The target is an EfeO-type cupredoxin-like domain-containing protein from the Terrabacteria group.

Target sequence: MKYTVLLALAGILTIPPAFAQPAAGPILVEMVEFAFHPAAIRLRVGQSVTLRFVNRGQIAHQFVADVLRTIPAVVNDSKMRIELPGLDSLRLQPGESATIQFVLRQRGRFRFACTIEGHREAGMEGVLEVY

Starting nanobody (VHH): QVQLQESGGGLVQPGGSLRLSCAASGFTFRKSAMNWVRQAPEKGLEWVSAILPKSDLTYYKDSVKGRFTVSRDNAKNTLYLQMNSLKPEDAAQYYCAKKRGPHSPPEYYRGQGTQVTVSS

Here is the predicted structure of the unmutated complex.
Amino acid sequence: MKYTVLLALAGILTIPPAFAQPAAGPILVEMVEFAFHPAAIRLRVGQSVTLRFVNRGQIAHQFVADVLRTIPAVVNDSKMRIELPGLDSLRLQPGESATIQFVLRQRGRFRFACTIEGHREAGMEGVLEVY
Amino acid sequence: QVQLQESGGGLVQPGGSLRLSCAASGFTFRKSAMNWVRQAPEKGLEWVSAILPKSDLTYYKDSVKGRFTVSRDNAKNTLYLQMNSLKPEDAAQYYCAKKRGPHSPPEYYRGQGTQVTVSS
Repeated sequence: MKYTVLLALAGILTIPPAFAQPAAGPILVEMVEFAFHPAAIRLRVGQSVTLRFVNRGQIAHQFVADVLRTIPAVVNDSKMRIELPGLDSLRLQPGESATIQFVLRQRGRFRFACTIEGHREAGMEGVLEVY
Repeated sequence: QVQLQESGGGLVQPGGSLRLSCAASGFTFRKSAMNWVRQAPEKGLEWVSAILPKSDLTYYKDSVKGRFTVSRDNAKNTLYLQMNSLKPEDAAQYYCAKKRGPHSPPEYYRGQGTQVTVSS
């Protein structure tokens, strides 16, 4: 059986979620050659955050933020929900999407990037601004 | 300021070849990632290829891999796209593109473009 994901209609037809929704609505982060959009993400300290990554590009991209390597995260890619003690990386092929949910308990500016060879140097980086 | 001028387009038959050139000025070319993008009629802008400041790091969209080769000459501030085995689907206005600033949304400087037409 083949299926096509229809992005625009899921919310209109009130399709029931298979699982509990994250506490806050997702912040969309698009990945293209060679950028995150947006590249600056404002977050509140202590607040649960959900980021939804979508690879709108033509090649693989990944998200790496060192601050997330040591804090719990929940990753969901429509097929499974994974609870991790830290997120090492999130790699997406063209057209793939996933969410990550986490809490940052320290204020600051924390860099993230695509660490596939050459992508950061081409400008594929950003910052989490936690206030 | 950033100036990009594309040339080398033309009319070819399917299976033919073209070599596009892009003259660049107004920025440090050798330190910049450079892109080829294209736009076909009634379609949005499509990324095709990139070459990073280290000239051995090149990237291609899947449909052009093995047929297109991006290269650069830093001494001449010139970007090239060798296009072989051209298909009708490759017909488009081709642009040399440089990423504009580090801020969102991602935007590109580009030239006026050069037309590639593929027809029998």

All structures here, and all verdicts on whether a mutation helps, harms or spares binding, are computed rather than measured.

The first mutant combines Ala33Lys in CDR1, Leu52Lys in CDR2 and Tyr108Leu in CDR3 (numbered sequentially along the chain), and is predicted to destabilize the complex relative to the starting nanobody. Neither design can be placed reliably on the target, so contacts offer no explanation. The starting nanobody remains the reference, the best design so far, on which each mutant is built and against which it is judged.

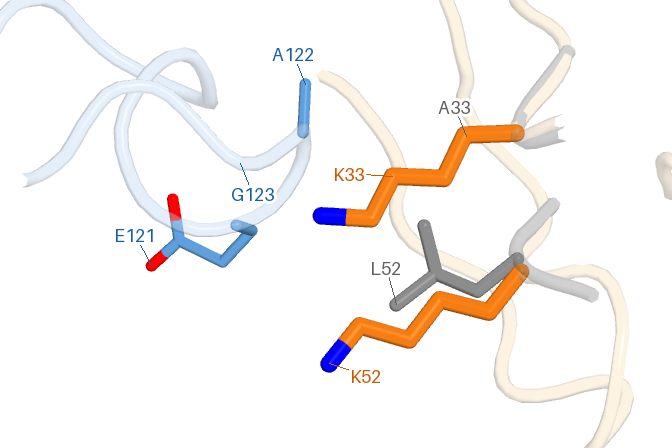
Ala33Lys and Leu52Lys near target Glu121, Ala122 and Gly123, with the old binder laid onto the new pose, old side chains gray, new ones orange and target residues blue. The close-ups each come from a single predicted structure, whose polar contacts are dashed; the discussion ignores those that don't recur across predictions.

Leu52Tyr, with Lys99Arg and Pro102Asn in CDR3, is also predicted to destabilize the complex. The binding mode is still uncertain, and none of the three mutations can be singled out.

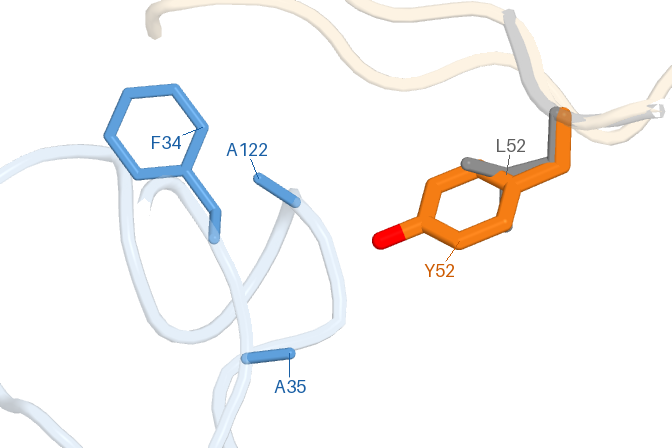
Leu52Tyr near target Phe34, Ala35 and Ala122, with the old binder laid onto the new pose.

Leu52Met alone is predicted to stabilize the complex. A credible pose emerges, with Met52 against target Phe34, Gly118 and Ala122. Flexible, unbranched methionine may fit this surface better than leucine, though the earlier pose is too uncertain for comparison. This mutant becomes the reference.

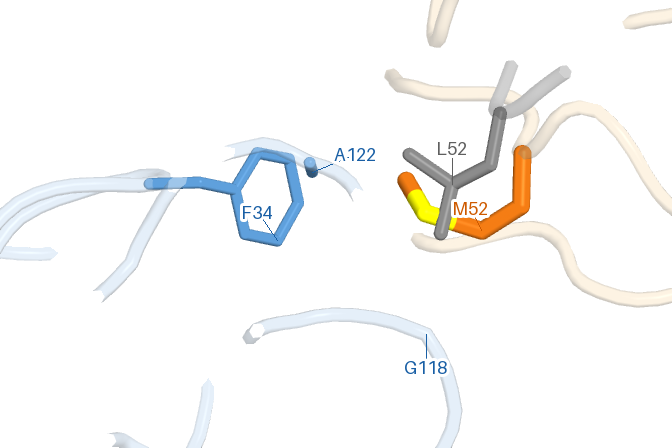
Leu52Met with target Phe34, Gly118 and Ala122.

A large stabilization is predicted for Leu57Val in CDR2. Both side chains rest against target Glu117, and the differences lie nearby. Binder Pro53 gains contact with target Glu121 and Ala122, and binder Tyr59 with target Ile116, while binder Met52 leaves target Ala122. The shorter valine plausibly lets the loop settle more snugly. Val57 joins Met52 in the reference.

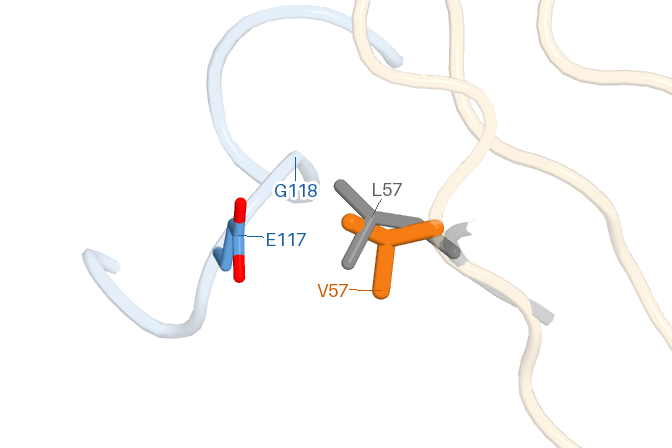
Leu57Val beside target Glu117 and Gly118.

Ser104Gly in CDR3 is predicted to destabilize the complex. Serine hydrogen-bonds to target Glu30 and lies against both it and His37, whereas glycine only grazes His37. Binder Pro102 also loses target Ala39. A new hydrogen bond from binder Tyr108 to the backbone of target Glu33 apparently fails to compensate.

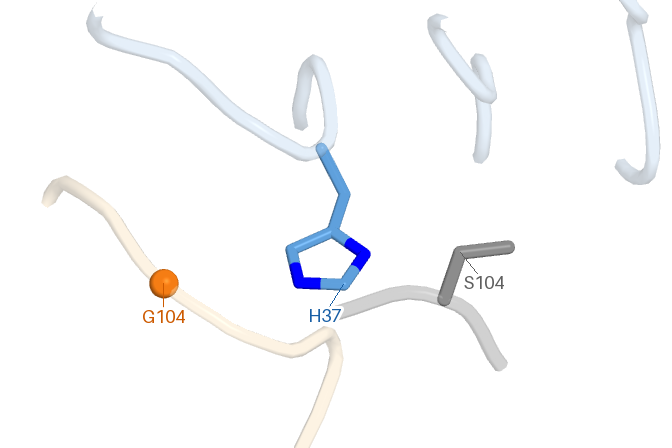
Ser104Gly near target His37, with the old binder laid onto the new pose.

Pro53Val in CDR2 leaves predicted stability about the same. Valine keeps proline's contact with target Glu121 but drops the one with Ala122, suggesting that neither that contact nor the proline ring is essential. The reference keeps proline.

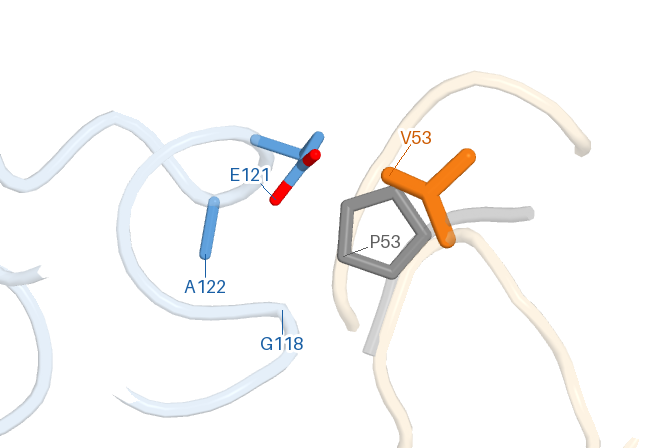
Pro53Val with target Gly118, Glu121 and Ala122.

Together, Asn35Gly in CDR1 and Ser104Gly and Pro106Leu in CDR3 are predicted to destabilize the complex greatly. Binder position 35 loses a faint contact with target Phe34, and position 104 exchanges target Glu30 and His37 for a brush with Ala35. Where binder Pro106 lies against target Val32, leucine instead makes a main-chain hydrogen bond with the backbone of target Glu33. The pose shifts: binder His103 reaches target Glu125, but binder Tyr59 and Pro102 lose target Ile116 and Ala39, respectively. Ser104Gly is unfavorable alone and probably contributes, but the other two cannot be separated.

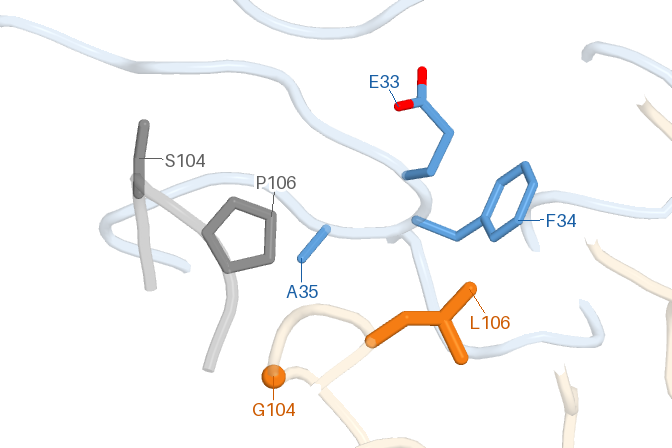
Ser104Gly and Pro106Leu near target Glu33, Phe34 and Ala35, with the old binder laid onto the new pose.

With Pro53Glu, the complex is predicted to be less stable. Proline's contacts with target Glu121 and Ala122 vanish, the glutamate finds no lasting partner, and binder framework residue Trp47 loses target Phe34. Since valine is tolerated here, repulsion from target Glu121 is a reasonable inference.

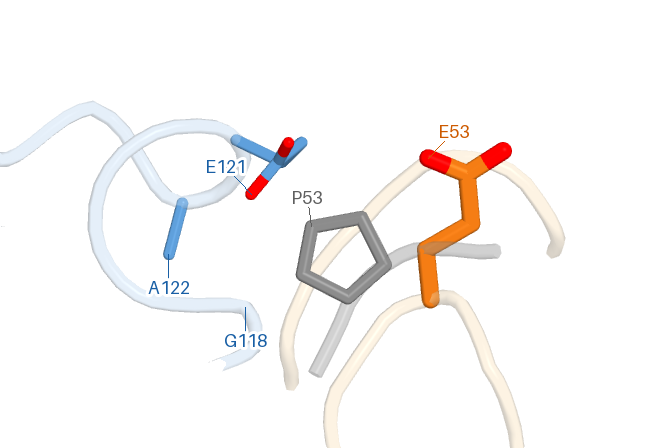
Pro53Glu with target Gly118, Glu121 and Ala122.

Lys99Phe is predicted to destabilize the complex severely. The reference's lysine lies against target Phe34, while the mutant has no dependable pose. Pairing two aromatic rings may look attractive, but a rigid ring may not fit where a flexible lysine does.

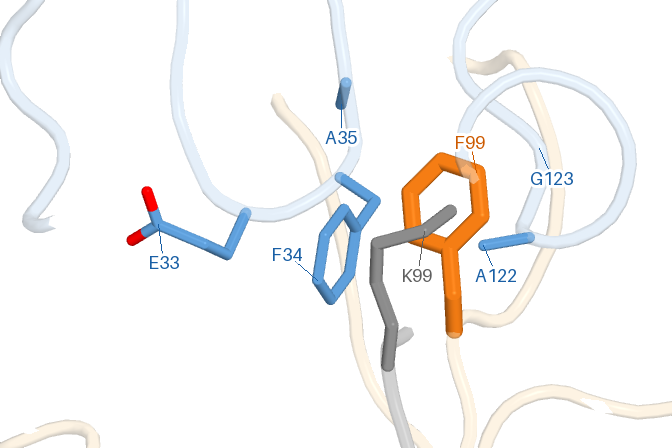
Lys99Phe among target Glu33, Phe34, Ala35, Ala122 and Gly123.

Tyr59Ala in CDR2 brings a large predicted destabilization. The tyrosine contacts target Ile59, Ile116 and His119 and hydrogen-bonds to the backbone of target Glu117. With alanine, the nanobody's placement becomes uncertain, probably because a methyl group supplies neither the broad surface nor the hydroxyl.

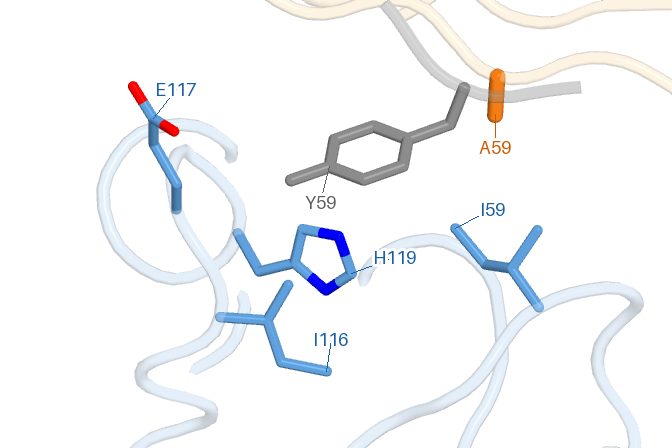
Tyr59Ala with target Ile59, Ile116, Glu117 and His119.

The mutant carrying Ala33Trp, Ser104Ala and Tyr108Phe is predicted to form a far less stable complex. In the reference, binder Ala33 sits against target Ala122, binder Ser104 engages target Glu30 and His37, and binder Tyr108 skims target Glu33. The mutant cannot be positioned with confidence. Crowding by tryptophan and loss of the serine's hydrogen bond are both possible causes.

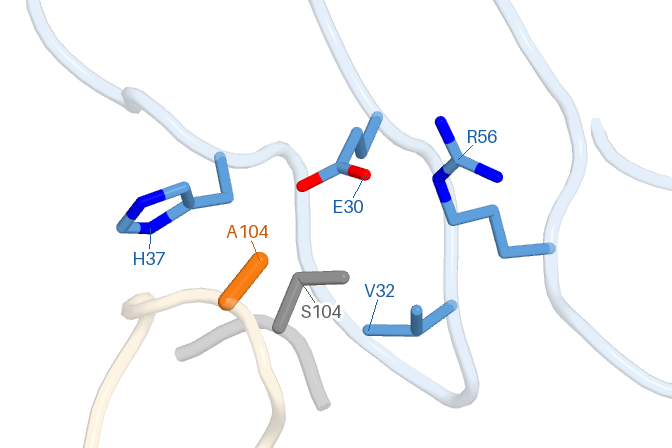
Ser104Ala near target Glu30, Val32, His37 and Arg56, with the mutant laid onto the reference pose.

Ala33Gln by itself is predicted to destabilize the complex strongly. Alanine's fit against target Ala122 gives way to an unresolved binding mode. There seems to be little room here, which would also agree with the mutants containing lysine or tryptophan at this position.

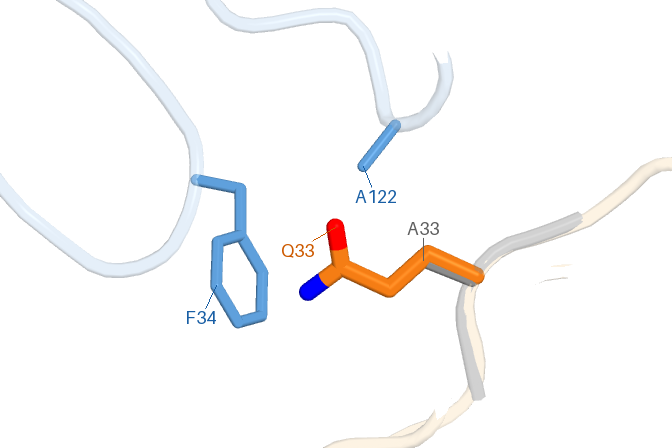
Ala33Gln near target Phe34 and Ala122, with the mutant laid onto the reference pose.

For Ala50Gly in CDR2, the prediction is again a large destabilization. Alanine contacts target Phe34, and without its methyl group no reliable pose is found. Glycine may leave a gap beside the ring, loosen the binder's backbone, or both.

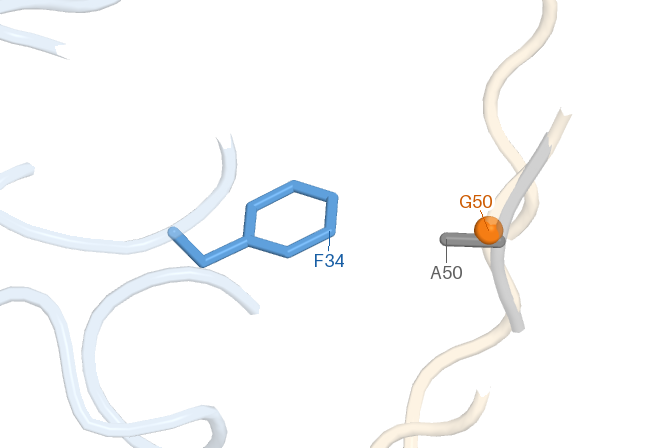
Ala50Gly near target Phe34, with the mutant laid onto the reference pose.

Lys99Leu is predicted to destabilize the complex sharply. Leucine meets target Ala35 instead of Phe34. Binder Trp47 also loses target Phe34, and binder Ser104 no longer nestles against target Glu30 and His37. As with phenylalanine, a bulky hydrophobic group seems ill suited to this position.

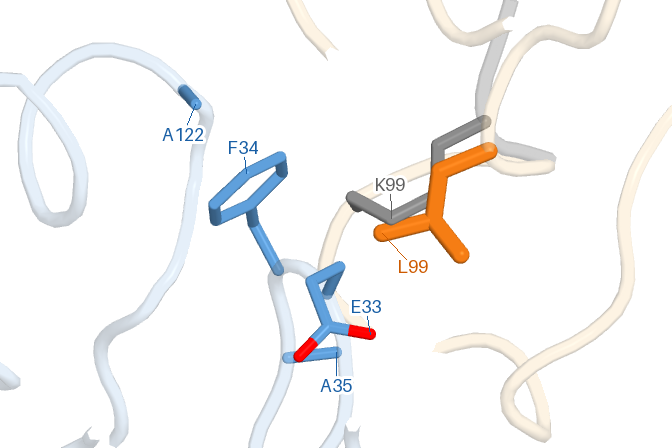
Lys99Leu with target Glu33, Phe34, Ala35 and Ala122.

Predicted stability falls steeply with Tyr59His. Histidine keeps target Ile59, touches Phe34 and hydrogen-bonds to His119, but gives up target Ile116 and the bond to the Glu117 backbone. Binder Trp47 loses target Phe34 too. The smaller ring probably cannot span the site as tyrosine does.

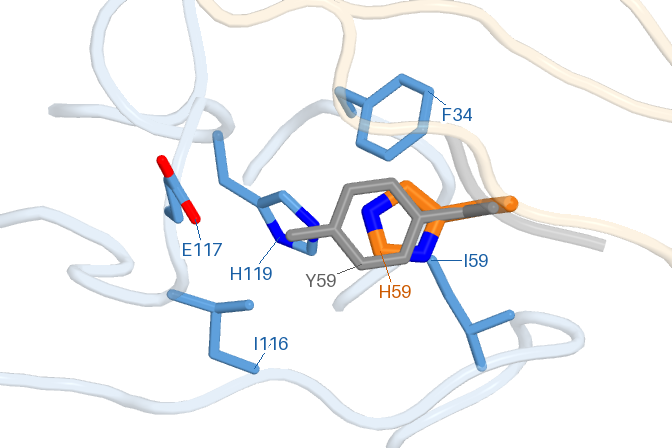
Tyr59His with target Phe34, Ile59, Ile116, Glu117 and His119.

Pro53Ile, Lys99Asn and Pro105Arg together are predicted to stabilize the complex. Isoleucine retains target Glu121 but not Ala122, much like valine. Asparagine trades lysine's contact with target Phe34 for a hydrogen bond to the backbone of target Glu33, and binder position 105 has no persistent contact before or after.

Other CDR3 contacts rearrange. Binder His103 takes over target Ala39 from binder Pro102, binder Glu107 hydrogen-bonds to target His37, and binder Tyr108 bonds to the target Glu33 backbone. These gains appear to outweigh binder Trp47's lost contact with target Phe34 and binder Ser104's lost bond to target Glu30. A short amide suits an exposed backbone, but no single mutation can take the credit. All three enter the reference.

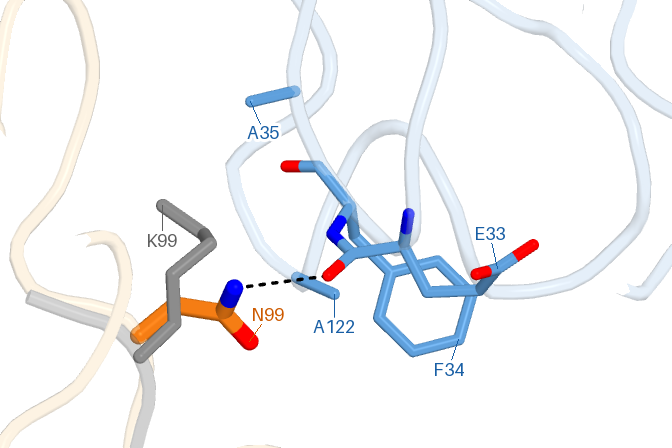
Lys99Asn with target Glu33, Phe34, Ala35 and Ala122.

Val57Ile is predicted to be roughly neutral for the complex. Either residue lies against target Glu117. Both branch at the beta carbon, unlike the original leucine, so shape may matter more than size here. Valine stays.

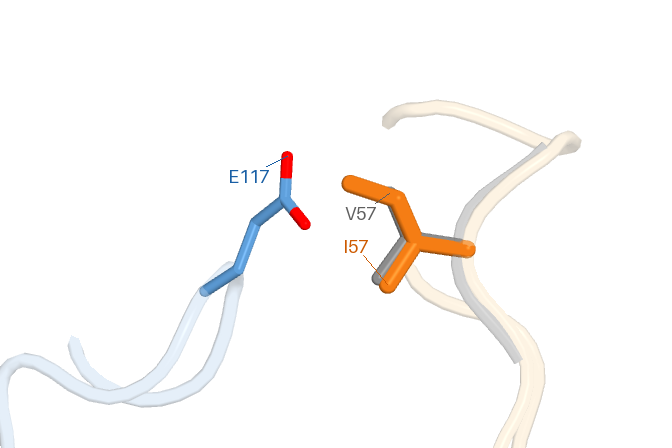
Val57Ile beside target Glu117.

The best design overall carries Leu52Met, Pro53Ile, Leu57Val, Lys99Asn and Pro105Arg. Its interface is confidently modelled, and its complex is predicted to be far more stable than the starting one.

Final nanobody: QVQLQESGGGLVQPGGSLRLSCAASGFTFRKSAMNWVRQAPEKGLEWVSAIMIKSDVTYYKDSVKGRFTVSRDNAKNTLYLQMNSLKPEDAAQYYCAKNRGPHSRPEYYRGQGTQVTVSS

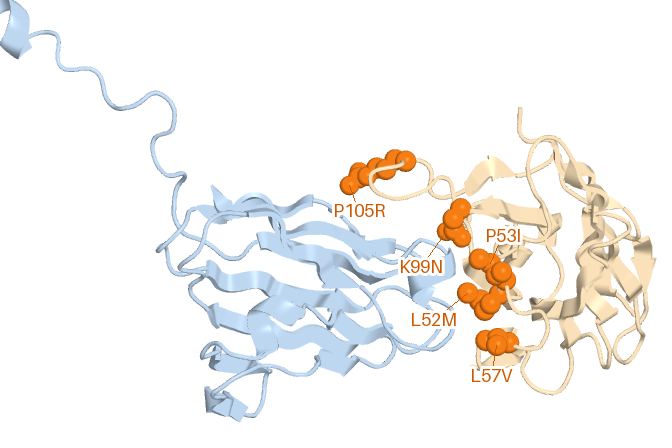
The whole final complex, with the target pale blue, the binder pale orange and side chains that differ from the start as orange spheres.

The predictions favor a binder whose CDR2 fits closely against target Phe34 and the stretch from Ile116 to Ala122. On the binder, that means alanine at 50, methionine at 52, a nonpolar residue at 53, valine or isoleucine at 57, and tyrosine at 59 for both its ring and its hydrogen bond. Binder Ala33 provides a small side chain opposite target Ala122. In the framework, the untested Trp47 contacts target Glu33, Gln58 and Ile59, and Lys61 contacts target Gln58.

In CDR3, the favored arrangement is polar, with binder Asn99 and Tyr108 bonding to the target Glu33 backbone and binder Glu107 to target His37. The predictions argue against enlarging binder position 33, trimming 50 or 59, placing an acid at 53 or putting a bulky hydrophobic residue at 99. They also disfavor glycine at 104, at least while that serine bonds to target Glu30.